The target is the carboxypeptidase inhibitor of Rhipicephalus bursa.

Target sequence: NECVSKGFGCLPQSDCPQEARLSYGGCSTVCCDLSKLTGCKGKGGECNPLDRQCKELQAESASCGKGQKCCVWLH

Starting nanobody, numbered sequentially along its chain: EVQLLESGGGEVQPGGSLRLSCAASGFFVSTSKMSWYRQAPGKQREWVSVIFFFGLTFYAESVKGRFTISRDNAKNTLYLQMSSLRAEDTAVYYCVRSSSLRYHEDGDDDKYWGQGTLVTVKP

The predicted pose of the binder on its target:
Amino acid sequence: NECVSKGFGCLPQSDCPQEARLSYGGCSTVCCDLSKLTGCKGKGGECNPLDRQCKELQAESASCGKGQKCCVWLH
Amino acid sequence: EVQLLESGGGEVQPGGSLRLSCAASGFFVSTSKMSWYRQAPGKQREWVSVIFFFGLTFYAESVKGRFTISRDNAKNTLYLQMSSLRAEDTAVYYCVRSSSLRYHEDGDDDKYWGQGTLVTVKP
């Protein structure tokens, strides 16, 4: 589709903030500029306490605030 | 309808290489959390690798340095390049799509599985 051909992605509206949304066609959802997704939640992670055993997405942990880290779930 | 069609399996000598492909339809690989799993005879399914929608990849320790997950978003296709294959890599390999961007413990039952492609590494 047009969106994917331009190097972007189709995401549910809940996963694509308004400022990342694009008008390219082909998505049943919204066309999303994935490069504008920032922070832990924007990258598909979840903020968790520092002692939680998880795979940390270290680059995004600062967006979680003090005492938390950004966890991604591998499976 | 979501469909995942694996190909590229076969027999290979130890130390050999194979590239597995997974042609996807009904959804976009570019915005999905995509994984490879494998199941050896008599064993439970084992996670092998994942690629997140933003392109970051992770691997099980048993395959790290030998396998590479990748994708071609324009072709809507997921790949697993396997090299330095060993007898213990013999398994049916499955292409798997998670229904959300996050892979969560209580979301395990929302995965979409391919039919699998058999990889046999001869002794």

All structures and binding effects here are computed predictions rather than laboratory measurements.

## Step 1

True or false: relative to the starting nanobody, the CDR3 mutations R102T, Y103R, E105P and D109S would favor predicted binding.

Result: True. The binder's Y103 lay against target W73. In a shifted pose, R103 instead meets target P12 and E46, hydrogen-bonds to S14 and forms a salt bridge with D15, so a positive charge plausibly suits this acidic patch. The binder's T102 settles on target G44 and G45, P105 takes over target W73, and position 109 still makes no lasting contact. No single mutation can claim the gain. This variant becomes the parent sequence.

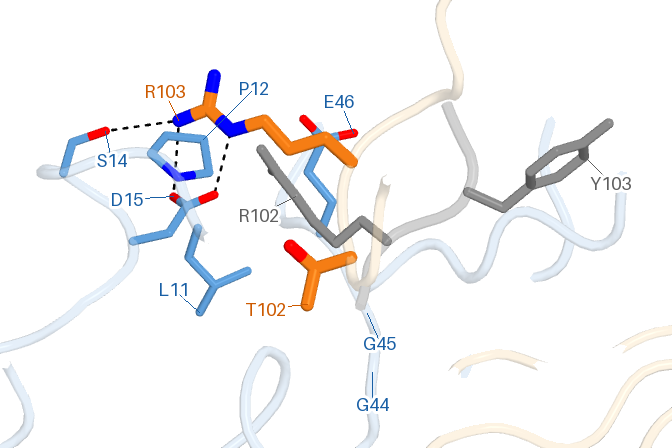
Y103R and R102T near target P12, D15, G44 and E46, with the old binder overlaid on the new pose (old side chains gray, new orange, target blue). Throughout, dashed lines are the polar contacts of just the one model drawn; the text follows the consensus of the predictions, so the two can differ.

## Step 2

Is the CDR3 variant T102R, R103F, P105R, K111Y predicted to bind worse than the parent sequence?

Result: Yes, worse. The binder's R102 takes over the salt bridge to target D15, while F103 turns to target G45, E46 and W73. R105 loses proline's contact with target W73, and position 111 stays peripheral. Moving the charge next door apparently cannot compensate for this rearrangement.

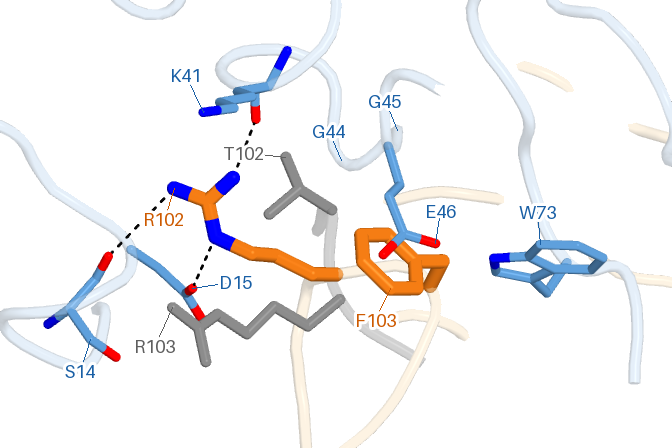
T102R and R103F near target D15, G44, E46 and W73.

## Step 3

Is predicted binding preserved, improved, or reduced following H104R and K111Y in CDR3?

Result: Preserved. The binder's R104 rests on target W73 as histidine did, though the backbone hydrogen bond to target E46 disappears. Either side chain at 111 only grazes target H75. The parent sequence stays.

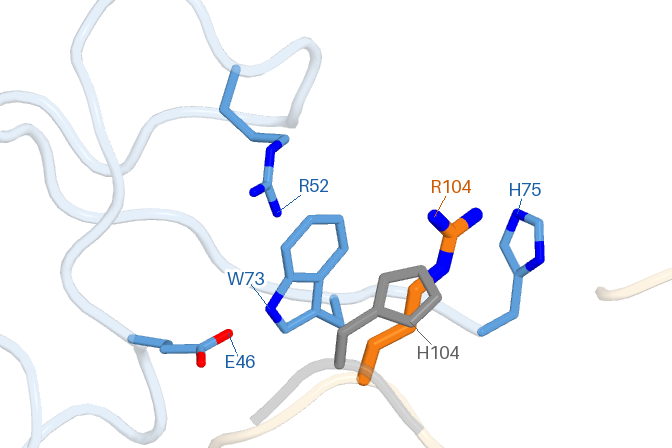
H104R near target E46 and W73.

## Step 4

True or false: F28V in CDR1 with R103M in CDR3 would favor predicted binding.

Result: False; they would strongly disfavor it. The binder's uncharged M103 moves to target G45, E46 and W73, giving up the polar bonds to S14 and D15. Binder position 28 slides from target S5, K6 and G7 to V4. Either change may contribute.

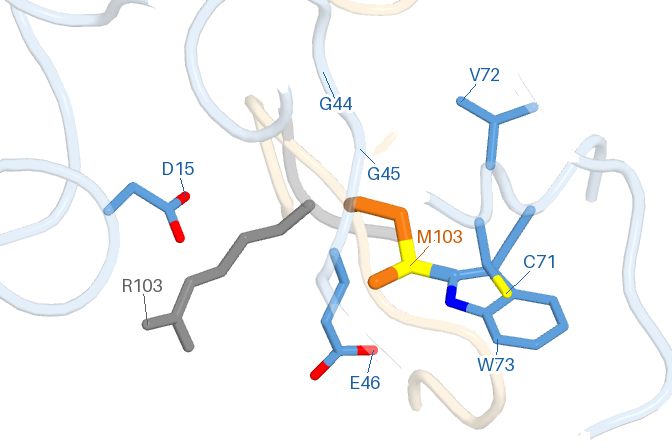
R103M near target D15, E46 and W73.

## Step 5

Is the CDR3 variant R103G, P105S expected to bind worse than the parent sequence?

Result: Yes, worse. Glycine has no side chain to reach target P12, S14 or D15, and serine gives up proline's packing against target W73. Both mutations may also loosen the loop.

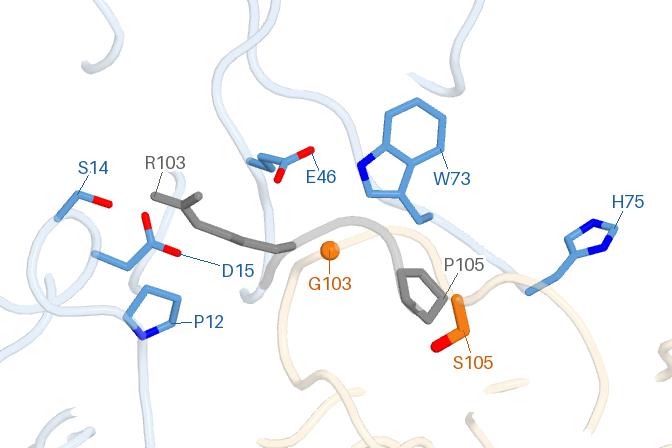
R103G and P105S near target P12, D15 and W73.

## Step 6

Is modelled binding preserved, improved, or reduced following V50L in CDR2 and R103H, H104F and P105V in CDR3?

Result: Greatly reduced. In the parent sequence, V50 touches target L74 and the CDR3 trio engages target residues including D15, E46 and W73. The variant cannot be placed reliably, so its contacts offer no explanation.

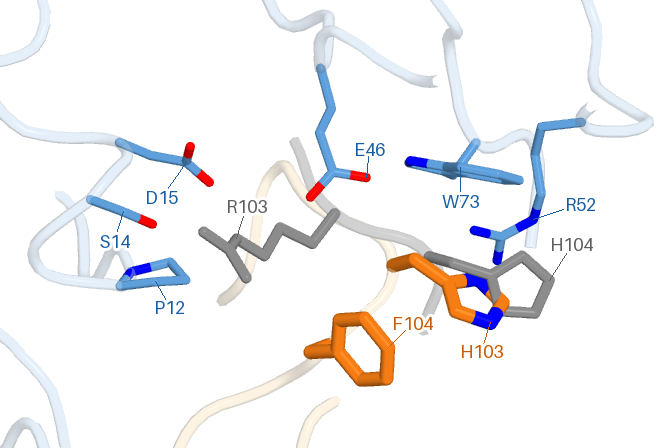
R103H and H104F with target D15, E46 and W73.

## Step 7

True or false: F28Y in CDR1 with L56I in CDR2 would favor computed binding.

Result: False; they would strongly disfavor it. The binder's Y28 leaves target S5, K6 and G7 for V4 and C10, and hydrogen-bonds to target N1. I56, branched nearer its backbone than leucine, almost loses target L57. Even conservative mutations can shift the pose.

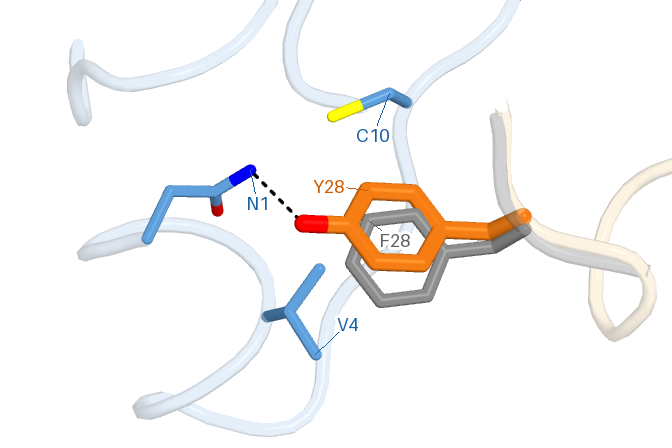
F28Y near target N1, V4 and C10, with the old binder overlaid on the new pose.

## Step 8

Is the variant with G26W (CDR1), F53I (CDR2), L101S and P105N (CDR3) predicted to bind worse than the parent sequence?

Result: Yes, far worse. No dependable pose emerges. The binder's F53 and L101 both covered target L34, so lost hydrophobic packing is one possible cause among several.

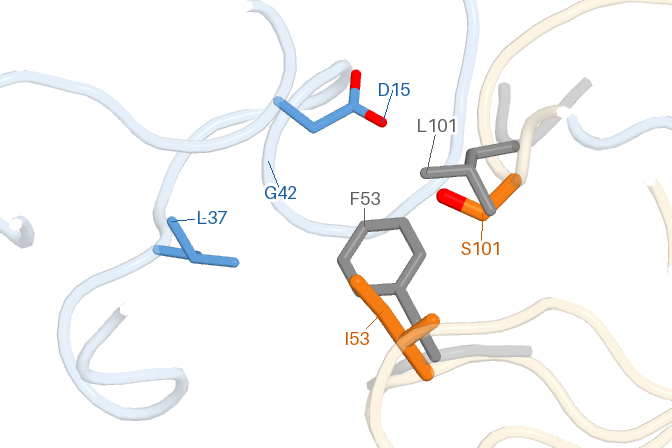
F53I and L101S with target D15, L37 and G42, the old binder overlaid on the new pose.

## Step 9

Is predicted binding preserved, improved, or reduced following F53Y in CDR2 and R97A, T102H and H104I in CDR3?

Result: Sharply reduced. The binder's F53 and T102 both lay against target G44, where larger side chains might fit poorly. The variant's placement is too uncertain to confirm this.

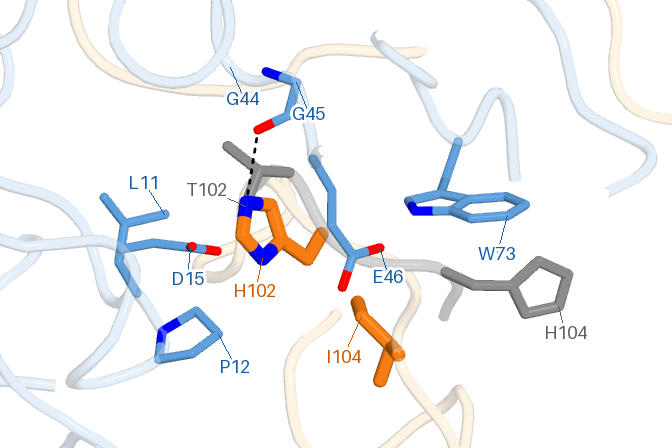
T102H and H104I with target G44, G45, E46 and W73.

## Step 10

True or false: F28H in CDR1 with S99F, T102N and P105Y in CDR3 would favor modelled binding.

Result: False; they would heavily disfavor it. The binder's H28 loses steady contact as the pose changes. F99 finds target V4, N102 hydrogen-bonds to target D15 and E46, and Y105 trades target W73 for C10. The new contacts apparently do not repay those lost.

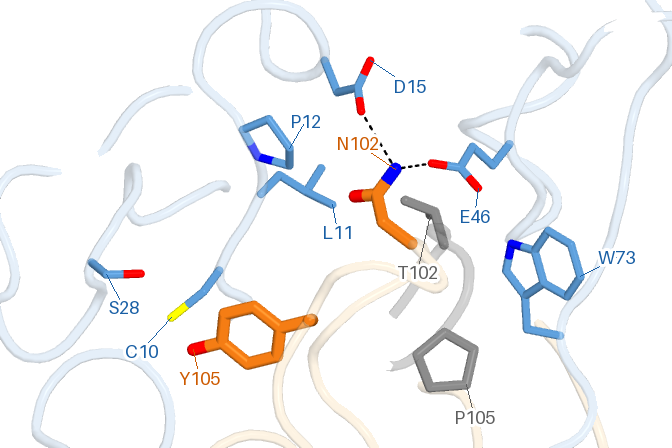
T102N and P105Y near target C10, D15 and E46.

## Step 11

Is the variant with F54G (CDR2) and K111Y (CDR3) expected to bind worse than the parent sequence?

Result: No, it's slightly better. The binder's F54 leaned on target K43, which binder L56 now contacts, suggesting the ring is dispensable. Y111 only brushes target H75, and binder R103 loses its bonds to target S14 and D15, so the contacts do not clearly explain the gain. Both mutations join the parent sequence.

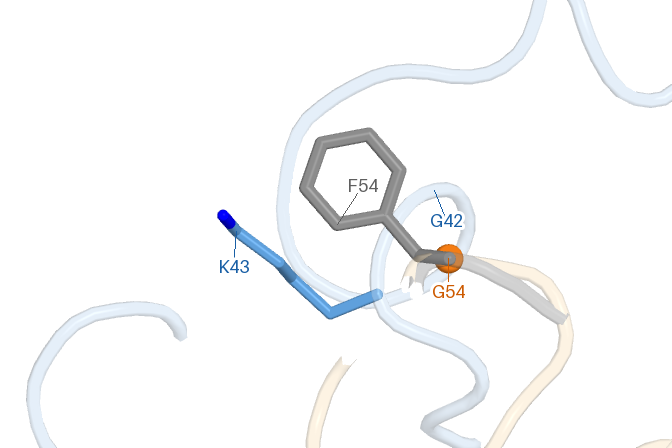
F54G beside target G42 and K43.

## Step 12

Is computed binding preserved, improved, or reduced following F52Y and F53H in CDR2?

Result: Reduced. The binder's Y52 hydrogen-bonds to the target backbone at W73, and H53 does so at K41 and G42. However, position 53 loses packing against target L37 and G44, and framework W47 loses its hydrogen bond to target L74. Nonpolar side chains seem to suit these positions better.

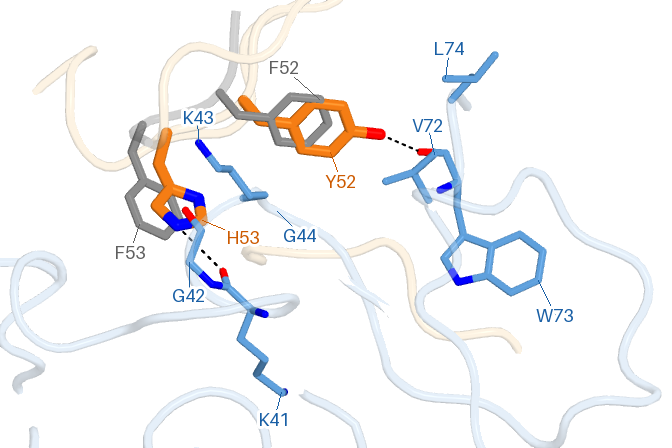
F53H and F52Y near target K41, G42, G44 and W73.

## Step 13

True or false: L101F and H104S in CDR3 would favor predicted binding.

Result: False; they would slightly disfavor it. The binder's bulkier F101 keeps target L34 but exchanges G9 and L11 for K41, G45 and E46 in a shifted pose. S104 retains target W73 and hydrogen-bonds to target R52, perhaps limiting the loss.

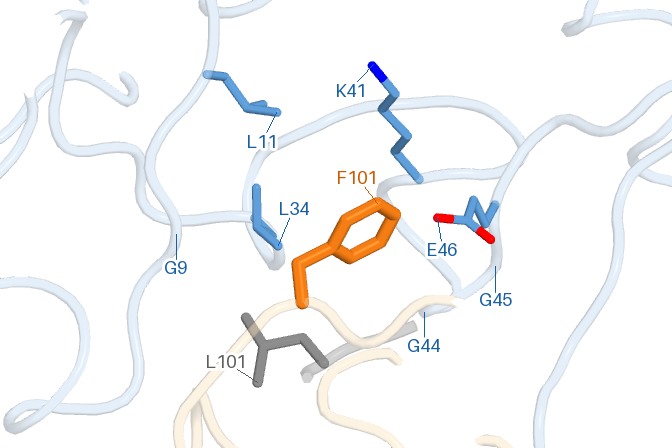
L101F among target G9, L11, L34 and K41.

## Step 14

Is the variant with K33A (CDR1) and F53Y (CDR2) predicted to bind worse than the parent sequence?

Result: Yes, far worse. Alanine cannot supply lysine's hydrogen bond to the backbone of target W73, and tyrosine adds a hydroxyl to a ring that sat against target L34 and L37. Without a trustworthy pose, both explanations remain tentative.

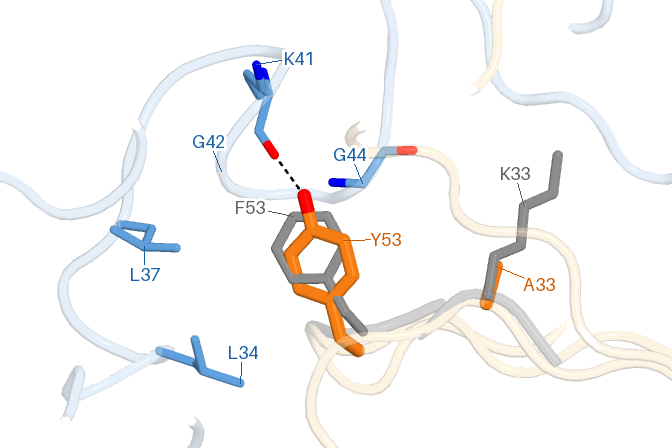
F53Y and K33A with target L34, L37 and G42, the old binder overlaid on the new pose.

## Step 15

Is modelled binding preserved, improved, or reduced following K33I in CDR1 and L56Q in CDR2?

Result: Greatly reduced. Isoleucine removes the amine that bonded to target W73, and glutamine is polar where leucine met target K43 and L57. The pose is unresolved. Together with step 14, this suggests binder K33 matters, though neither step isolates it.

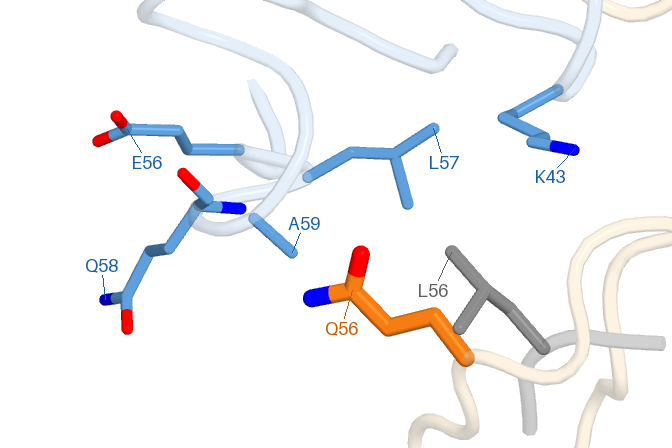
L56Q with target K43 and L57.

## Step 16

True or false: F52L in CDR2 with P105A in CDR3 would favor predicted binding.

Result: False; it would be essentially unaffected. The binder's L52, still hydrophobic, keeps target G44 and reaches V72, while A105 draws back from target H75. New hydrogen bonds elsewhere may offset binder T102 leaving target G44 and G45. The parent sequence stays.

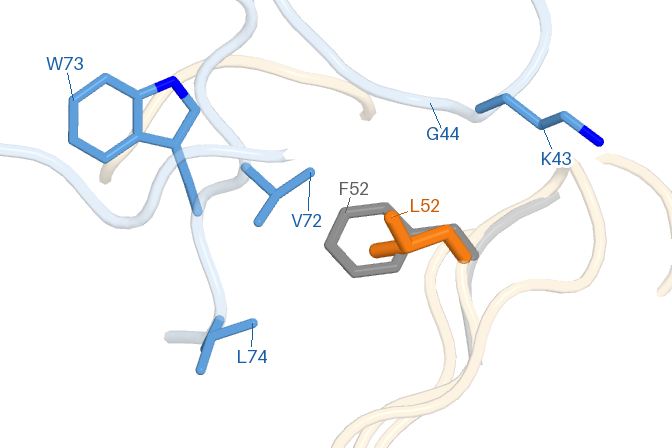
F52L near target G44, V72 and L74.

## Step 17

Is the variant with L56Y (CDR2) and L101D (CDR3) expected to bind worse than the parent sequence?

Result: Yes, worse. The binder's Y56 retains target K43 and L57 and adds a hydrogen bond to E60. D101, however, abandons leucine's packing against target G9, L11 and L34 and sits near target D15. Lost packing and charge repulsion probably outweigh the new bond.

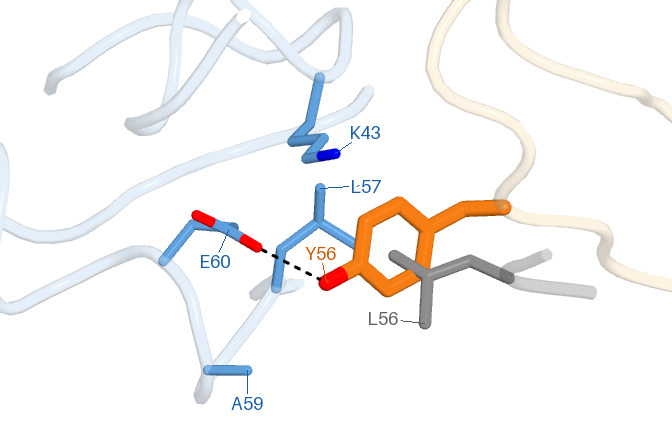
L56Y near target K43, L57 and E60.

## Step 18

Is predicted binding preserved, improved, or reduced following F28L in CDR1 and H104R in CDR3?

Result: Improved. The binder's L28 and R104 keep their predecessors' contacts with target G7 and W73, respectively. The benefit may be indirect, since binder R103 regains its salt bridge to target D15 and binder F52 returns to target V72. H104R was part of a neutral pair in step 3, but the different background prevents crediting F28L alone. Both mutations are kept.

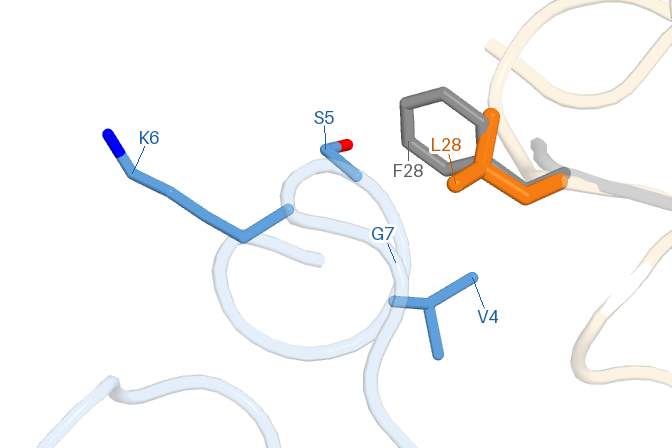
F28L near target V4, S5, K6 and G7.

## What the target wants

The best design comes from step 18 and is predicted to bind far better than the start, with moderate confidence in its interface. It carries F28L, F54G, R102T, Y103R, H104R, E105P, D109S and K111Y.

Final sequence: EVQLLESGGGEVQPGGSLRLSCAASGFLVSTSKMSWYRQAPGKQREWVSVIFFGGLTFYAESVKGRFTISRDNAKNTLYLQMSSLRAEDTAVYYCVRSSSLTRRPDGDSDYYWGQGTLVTVKP

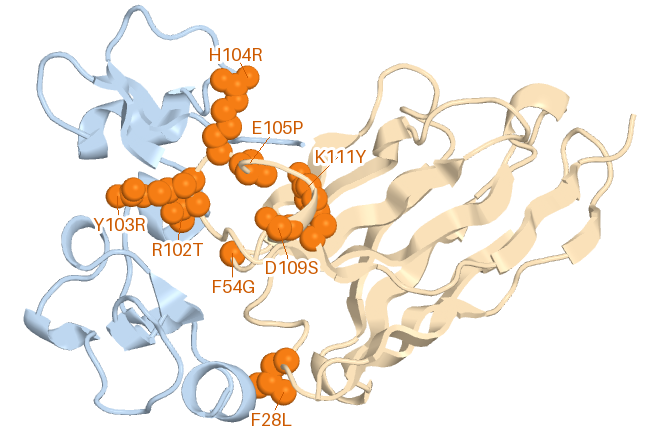
The final complex, with the target pale blue, the binder pale orange and mutated side chains as orange spheres.

The predictions favor a binder that cradles the target's C-terminal tail, V72 to H75, with hydrophobic W47, V50, F52 and F58, while K33 and W47 hydrogen-bond to its backbone. Leucine appears tolerated at 52. They also favor nonpolar side chains elsewhere: binder L28 at target G7, binder F53 and L101 around target L34, and binder L56 at target K43 and L57. Binder position 54 seems to need no side chain.

In CDR3, the favored arrangement puts compact T102 against target G44, positive R103 near target D15 and E46, and R104 on target W73.

Because the mutations come in groups, the cautions are inferences. The predictions argue against replacing binder K33 or R103, adding polarity at 53, placing an acid at 101, or trading established packing for extra hydrogen bonds.